# A minibinder against Immunity protein 26

A loop tryptophan marks the site studied here on Immunity protein 26 from Mucilaginibacter, where nonpolar side chains lie among charged ones. All structures and binding outcomes below were computed, and none was measured.

Target sequence: MRQKETIGAFVRVPIDDTYHTYGRMINRSVYAFYDFKTDSEIVDLNSIEESAVLFKLMVIKDAVTKGHWKKIGIKELPENLKAPVPFFKQEVGRPNDCSIILVEGNNIKKVSPEDCVGLERFAAWEHDHVEQRLRDYYNGVRNVDSYMLRVNGPLT

Starting binder, 67 residues: MSNENLLFKLARAMEENPPPEDPEDAAEFARLMQRLRSDPENLRETVEKLLEFIEKYSKKYEKRHGR

The predicted pose of the binder on its target:
Amino acid sequence: MRQKETIGAFVRVPIDDTYHTYGRMINRSVYAFYDFKTDSEIVDLNSIEESAVLFKLMVIKDAVTKGHWKKIGIKELPENLKAPVPFFKQEVGRPNDCSIILVEGNNIKKVSPEDCVGLERFAAWEHDHVEQRLRDYYNGVRNVDSYMLRVNGPLT
Amino acid sequence: MSNENLLFKLARAMEENPPPEDPEDAAEFARLMQRLRSDPENLRETVEKLLEFIEKYSKKYEKRHGR
């Protein structure tokens, strides 16, 4: 039986043969990823929730619906995770033509490239790309995907 | 597929494959990269050509190096 995406649900994110980290669905298509790594199958959800959030990404539903990330429980979202997450677009060939999107393209605000610094691009991540980004974080190396997708990055 | 997702796909292909070794391949790669910026109305087509070209030259170099 396939899993369904559930807002508030925690997911176990495998990062290598030994360790897992954890994410949480916080909005339609949007996941937060926690700075909490374990080698244990049994994990207290409160311990996860008390950890810092590393980043928030749009993720393709297959990560959950195809079983790459297992749902391990659910809690009501705290207020600080209910705020809309800003994502940016930057037009190829017109690098000053930037927008911030709060709700899947329904709330679009024109902005400068400087306003996009530190934001994630409006692009959906596959599970293996997220897993690699988490591995890179714990190994202290720059994640290539986030580097390439930054505002004014190499593909702009 | 959105332009942002097309760019993500291209970024992934460039990460997974070494840059062109032969000068003519490097020139064609540079021309296609320039077209991304100069003709964004055809971004999907240009990304598709880049992905195809990366695959083609990477296979040529794999045979050359026995990879």
């Amino acid at each position: 039986m396939r899993q369904k995406e559930t807002i508030g649900a925690f997911v176990r994110v495998p990062i290598d043969d030994t360790y897992h980290t954890y994410g949480r669905m916080i909005n339609r298509s949007v996941y937060a990823f926690y700075d909490f790594k374990t080698d244990s199958e049994i994990v207290d959800l409160n311990s996860i929730e008390e950890s810092a959030v590393l980043f928030k990404l749009m993720v393709i539903k297959d990560a959950v619906t195809k079983g790459h990330w297992k749902k391990i429980g659910i809690k009501e979202l705290p207020e600080n995770l209910k705020a809309p997450v800003p994502f940016f677009k930057q037009e190829v060939g017109r690098p000053n033509d930037c927008s911030i999107i709060l709700v899947e393209g329904n709330n679009i605000k024109k902005v400068s490239p400087e306003d996009c610094v530190g934001l994630e691009r409006f692009a959906a991540w596959e599970h293996d790309h997220v897993e690699q980004r988490l591995r890179d974080y714990y190994n202290g190396v720059r994640n290539v995907d986030s580097y390439m997708l930054r505002v004014n990055g190499p593909l702009t | 597929m959105s332009n942002e997702n097309l760019l993500f796909k291209l970024a992934r292909a460039m990460e997974e494959n070494p840059p062109p070794e032969d000068p003519e391949d490097a020139a064609e790669f540079a021309r296609l990269m320039q077209r991304l910026r100069s003709d964004p109305e055809n971004l999907r087509e240009t990304v598709e050509k880049l992905l195809e070209f990366i695959e083609k030259y990477s296979k040529k170099y794999e045979k050359r190096h026995g990879r």

The binder's first helix made most of the starting contacts, including one between its Phe8 and that tryptophan, Trp125. Its second helix reached the target's C-terminal residues, and its third met target Val92. Each round altered the parent, meaning the best design up to that point.

## The first helix and its flanks

Round 1 put glycine in place of Glu4, a first-helix residue that lay against target Lys89, Arg121, Phe122 and Ala123. The variant was predicted to bind more tightly and became the parent. Gly4 only grazed Arg121, Phe122, Ala123 and Leu149, while binder Met14 gained contact with target Leu155. Glycine usually costs helix stability, but removing the side chain may have let this helix settle better.

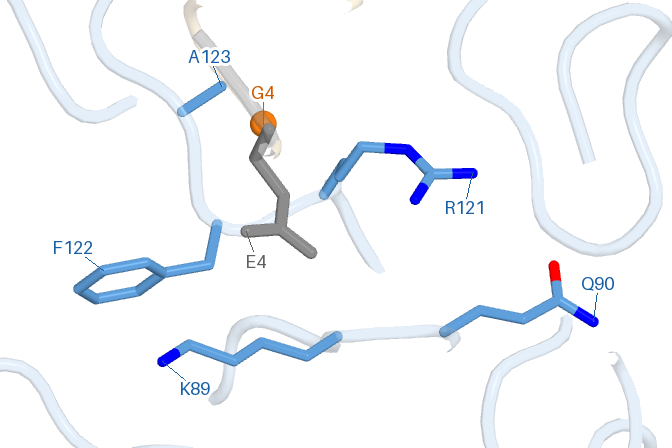
Glycine (orange) in place of binder Glu4 (gray), with target residues including Lys89, Arg121 and Phe122 in blue. Throughout, dashed lines are the polar contacts of just the one model drawn; the text follows the consensus of the predictions, so the two can differ.

Round 2 tried methionine in place of Glu15 and tyrosine in place of Leu43. The first-helix glutamate touched target Val144, close to the like charge of Asp145, and the third-helix leucine touched target Val92. The modelled interface deteriorated sharply. Both new side chains kept those valine contacts, but binder Arg37 lost its hydrogen bonds to the backbone of target Pro154 and Thr156. Either substitution could have shifted the binder.

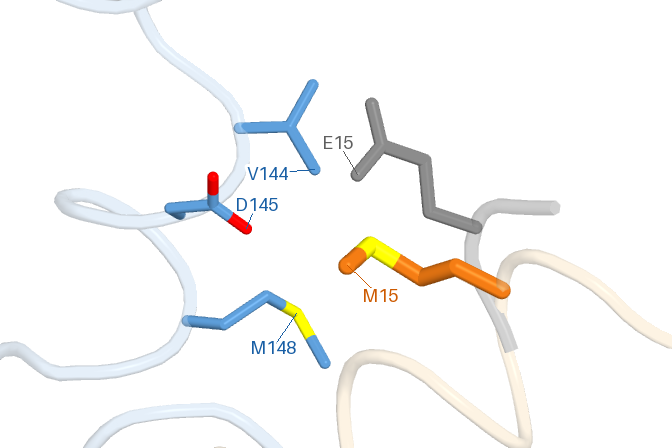
Methionine in place of binder Glu15, beside target Val144, Asp145 and Met148.

In round 3, leucine stood in place of Phe8, whose ring contacted target Ala124, Trp125, His129, Asp145 and Leu149. This design underperformed in silico. Leu8 no longer reached Ala124 or His129, and binder Met14 left target Leu155, although binder Leu7 picked up target Arg121. Leucine probably filled the space less completely than the ring.

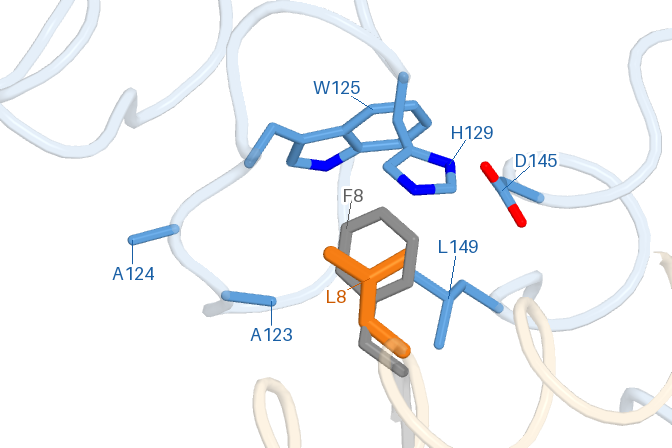
Leucine in place of binder Phe8, near target Ala124, Trp125, His129 and Leu149.

Round 4 combined threonine in place of Glu15, still beside target Val144 and Asp145, with glutamate in place of Lys49, a third-helix residue without lasting target contact. Predicted binding tightened, and both substitutions were carried forward. Thr15 rested on target Val144 and Met148, while Glu49 stayed off the interface. Relief of repulsion from Asp145 is a plausible reason, though the two changes were not separated.

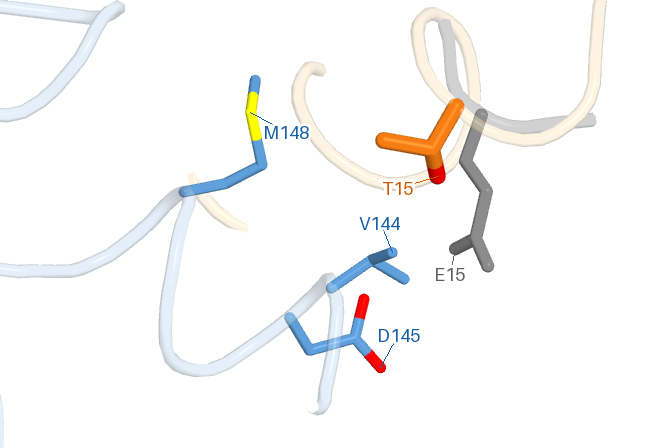
Threonine in place of binder Glu15, with target Val144, Asp145 and Met148.

Round 5 introduced alanine in place of Leu7 and arginine in place of Leu10. Both first-helix leucines touched target Leu155, and Leu7 also met Val92. The variant fell far below the parent in silico. It could not be placed reliably on the target, so no new contacts could be read. Shrinking one nonpolar side chain and putting a charge on its neighbour may have disrupted a hydrophobic patch.

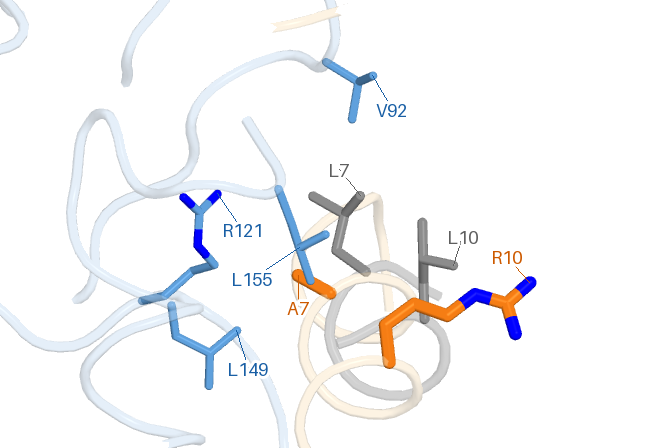
Alanine and arginine in place of binder Leu7 and Leu10, near target Val92, Arg121, Leu149 and Leu155.

Round 6 restored glutamate in place of both Gly4, which brushed target Arg121, Phe122 and Ala123, and Thr15, which sat on Val144 and Met148. The design was predicted to bind more weakly. Glu4 nevertheless formed a salt bridge with target Arg121 and a hydrogen bond to the Gln90 backbone, and binder Arg12 paired with target Glu126. Glu15, however, lost the threonine's packing and again approached Asp145, while binder Phe8 and Met14 parted from target His129 and Leu155, respectively. The added polar contacts apparently did not offset these costs.

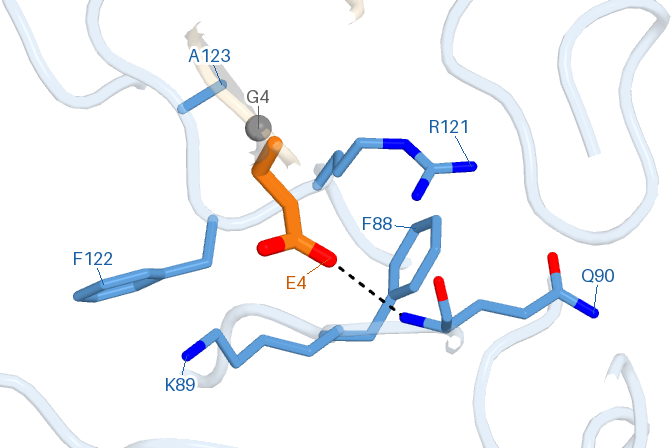
Glutamate in place of binder Gly4, beside target Lys89, Gln90 and Arg121.

## Around target Trp125

Round 7 again put leucine in place of Phe8, now in the parent carrying Thr15 and Glu49, where the ring still touched target Ala124, Trp125, His129, Asp145 and Leu149. The modelled interface deteriorated greatly. Leu8 again missed Ala124 and His129, although binder Asn5 now leaned on Ala124 and Leu7 on target Arg121. The contacts did not explain why the penalty exceeded that of round 3.

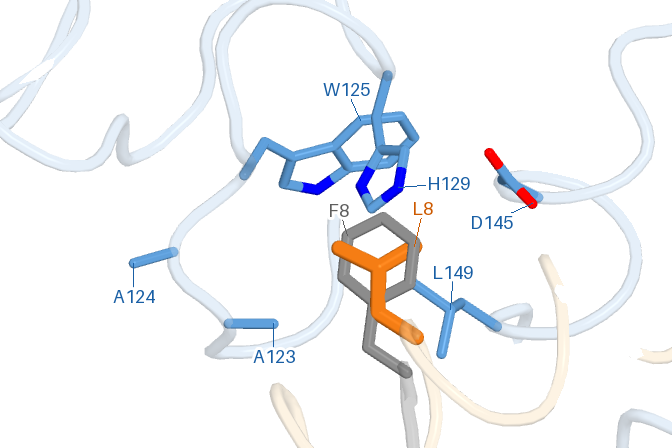
Leucine in place of binder Phe8, among target Ala124, Trp125, His129 and Asp145.

Round 8 set tryptophan in place of Phe8, at the same site beside target Trp125, and valine in place of Met33, a second-helix residue that skimmed target Leu155. The pair underperformed badly in silico, and no dependable bound arrangement emerged. The larger ring may not have fitted, but valine, which is less suited to helices than methionine, could also have contributed.

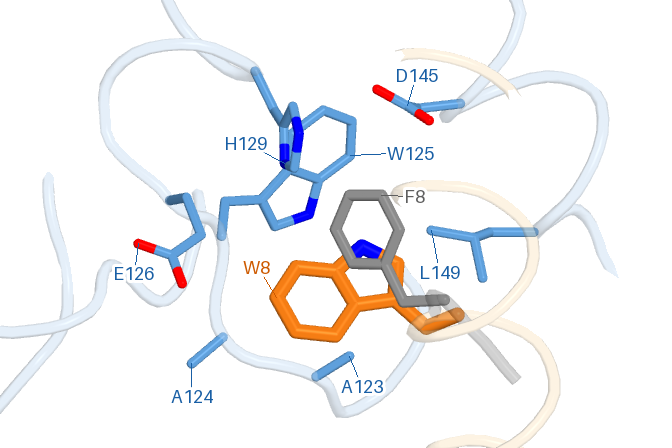
Tryptophan in place of binder Phe8, with target Trp125, His129, Asp145 and Leu149.

## Around target Val92 and Leu155

Round 9 tested valine in place of Leu43, which rested against target Val92. Predicted binding weakened. Val43 kept that contact, and binder Leu36 joined it, so the contacts offered no clear explanation. The shorter, beta-branched side chain may have packed less closely or destabilized the third helix.

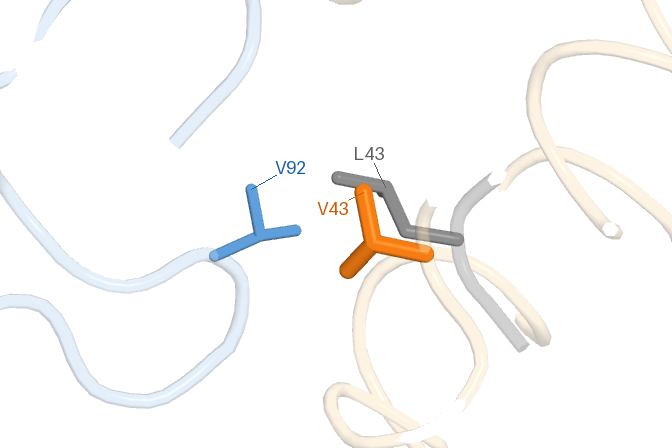
Valine in place of binder Leu43, next to target Val92.

Round 10 placed isoleucine in place of Met14 and histidine in place of Glu16, both in the first helix. Met14 lay against target Met148 and Leu155, whereas Glu16 had no persistent target partner. The design outperformed the parent in silico and replaced it. Ile14 only brushed Leu155, His16 grazed target Asp145, and binder Phe8 lost contact with target His129. Added packing thus did not explain the gain; removing another negative charge near Asp145 might have helped.

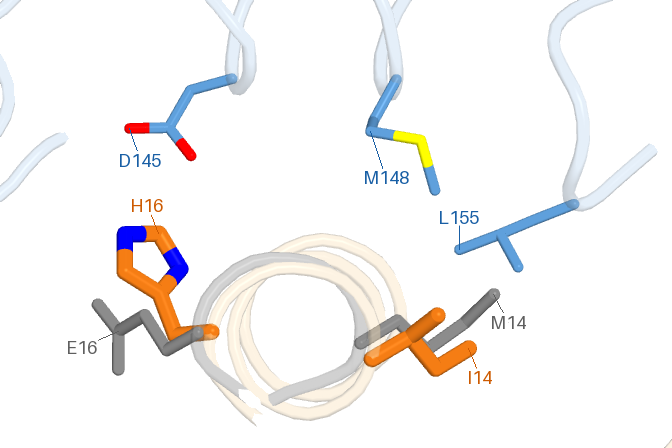
Isoleucine and histidine in place of binder Met14 and Glu16, near target Asp145, Met148 and Leu155.

Round 11 brought aspartate in place of Glu41, a loop residue with no regular target contact, and phenylalanine in place of Leu43, the neighbour of target Val92. The modelled interface improved, and both substitutions were kept. Asp41 formed a salt bridge with target Arg94, and Phe43 lay on Val92. Binder Leu7, Ile14 and Leu36 also gained packing against target Arg121, Leu155 and Val92, respectively. The charge pair, the broader ring or both may have seated the binder more snugly.

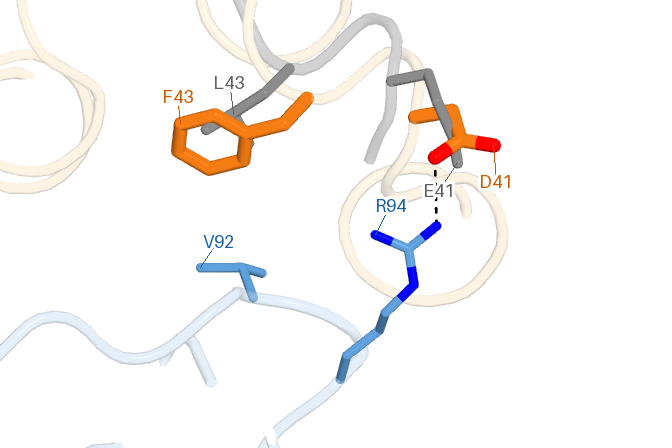
Aspartate and phenylalanine in place of binder Glu41 and Leu43, with target Val92 and Arg94.

Round 12 used lysine in place of Met33, lightly in contact with target Leu155, and alanine in place of Phe43, on target Val92. This variant was predicted to bind much more weakly. Ala43 still touched Val92, but Lys33 held no stable contact, and binder Arg37 lost its hydrogen bond to target Pro154 and its packing on Thr156. Reduced nonpolar bulk at position 43 and a new charge near Leu155 were both possible causes.

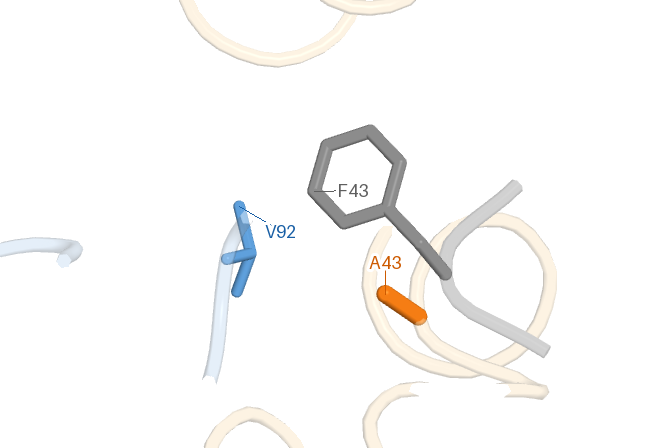
Alanine in place of binder Phe43, beside target Val92.

In round 13, tryptophan went in place of Leu10, which contacted target Leu155. A large drop in predicted binding followed. Trp10 kept that contact and binder Phe8 regained target His129, but binder Ile14 no longer packed against Leu155, nor Arg37 against Thr156. The bulky ring probably crowded its neighbours away from the target's C-terminal end.

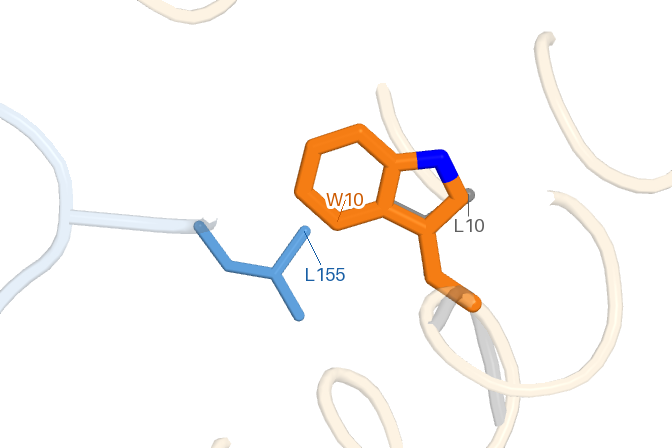
Tryptophan in place of binder Leu10, next to target Leu155.

Round 14 examined glutamine in place of Met33, at the edge of target Leu155. Predicted binding was essentially unchanged, and the parent was retained. Gln33 made the same glancing contact, while binder Leu36 lost target Val92. This peripheral position seemed to tolerate a neutral polar side chain of similar length.

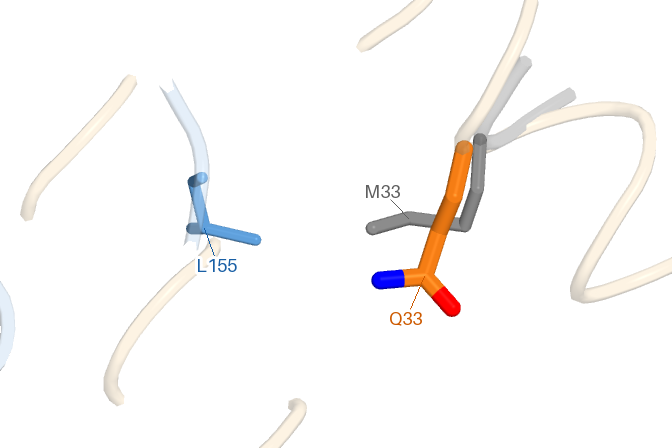
Glutamine in place of binder Met33, near target Leu155.

## Polar contacts at target His129 and Ala124

Round 15 put lysine in place of Arg12, a first-helix residue that lay against target His129 and Asp145, hydrogen bonding to the former and forming a salt bridge with the latter. The variant underperformed in silico. Lys12 preserved the His129 interactions but lost Asp145. Positive charge alone appeared insufficient, perhaps because arginine's longer, forked side chain could span both partners.

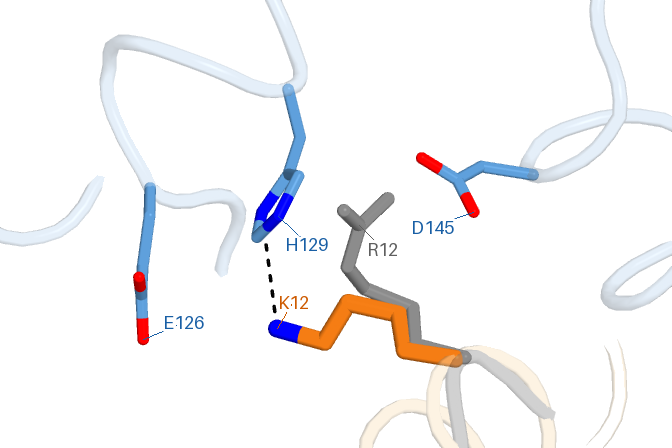
Lysine in place of binder Arg12, with target Glu126, His129 and Asp145.

Round 16 paired aspartate in place of Asn5, which hydrogen bonded from the first helix to the backbone of target Ala124, with tyrosine in place of Phe43, on target Val92. The modelled interface deteriorated. Both direct contacts survived, yet binder Leu7, Arg37 and Pro40 lost packing against target Val92, Thr156 and Arg94, respectively. The added hydroxyl may have been unwelcome, as round 2 also suggested, but Tyr43 was never tested alone.

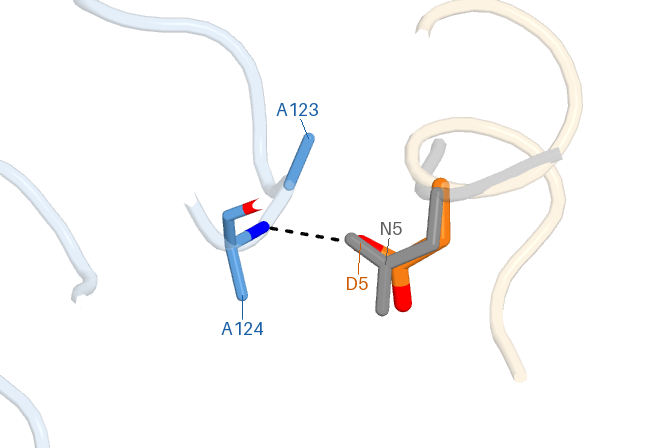
Aspartate in place of binder Asn5, beside target Ala123 and Ala124.

## The whole interface

The best design came from round 11 and carried Gly4, Ile14, Thr15, His16, Asp41, Phe43 and Glu49. It far outperformed the starting binder in silico, and its interface was modelled with confidence.

Final sequence: MSNGNLLFKLARAITHNPPPEDPEDAAEFARLMQRLRSDPDNFRETVEELLEFIEKYSKKYEKRHGR

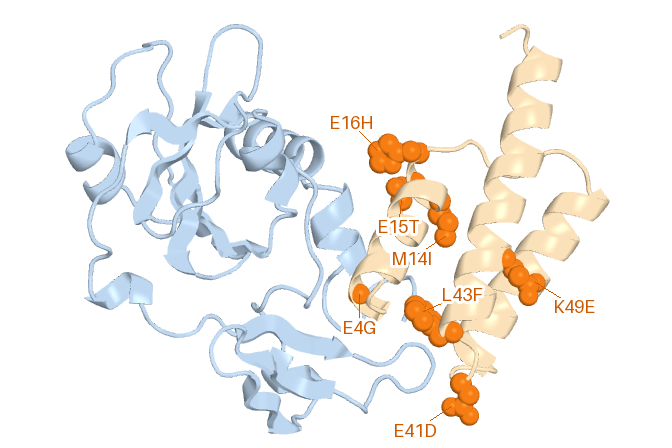
The final complex, with the target in pale blue, the binder in pale orange and side chains that differ from the start as orange spheres.

The predictions favor a nonpolar face on the binder's first helix: phenylalanine at position 8 against target Trp125, and leucines at 7 and 10 against target Leu155. Around it, they favor Arg12 bridging target His129 and Asp145, and a fit that leaves binder Arg37 hydrogen bonded to the target's C-terminal backbone. Glycine was preferred to glutamate at position 4. Support for phenylalanine at 43 on target Val92, aspartate at 41 beside target Arg94, and non-acidic residues at 15 and 16 came only from paired substitutions.

The predictions argue against shrinking Phe8 or shortening residue 43, and against tryptophan at 10. Less certainly, they also discourage tryptophan at 8, added charge beside target Leu155, and acidic side chains near target Asp145.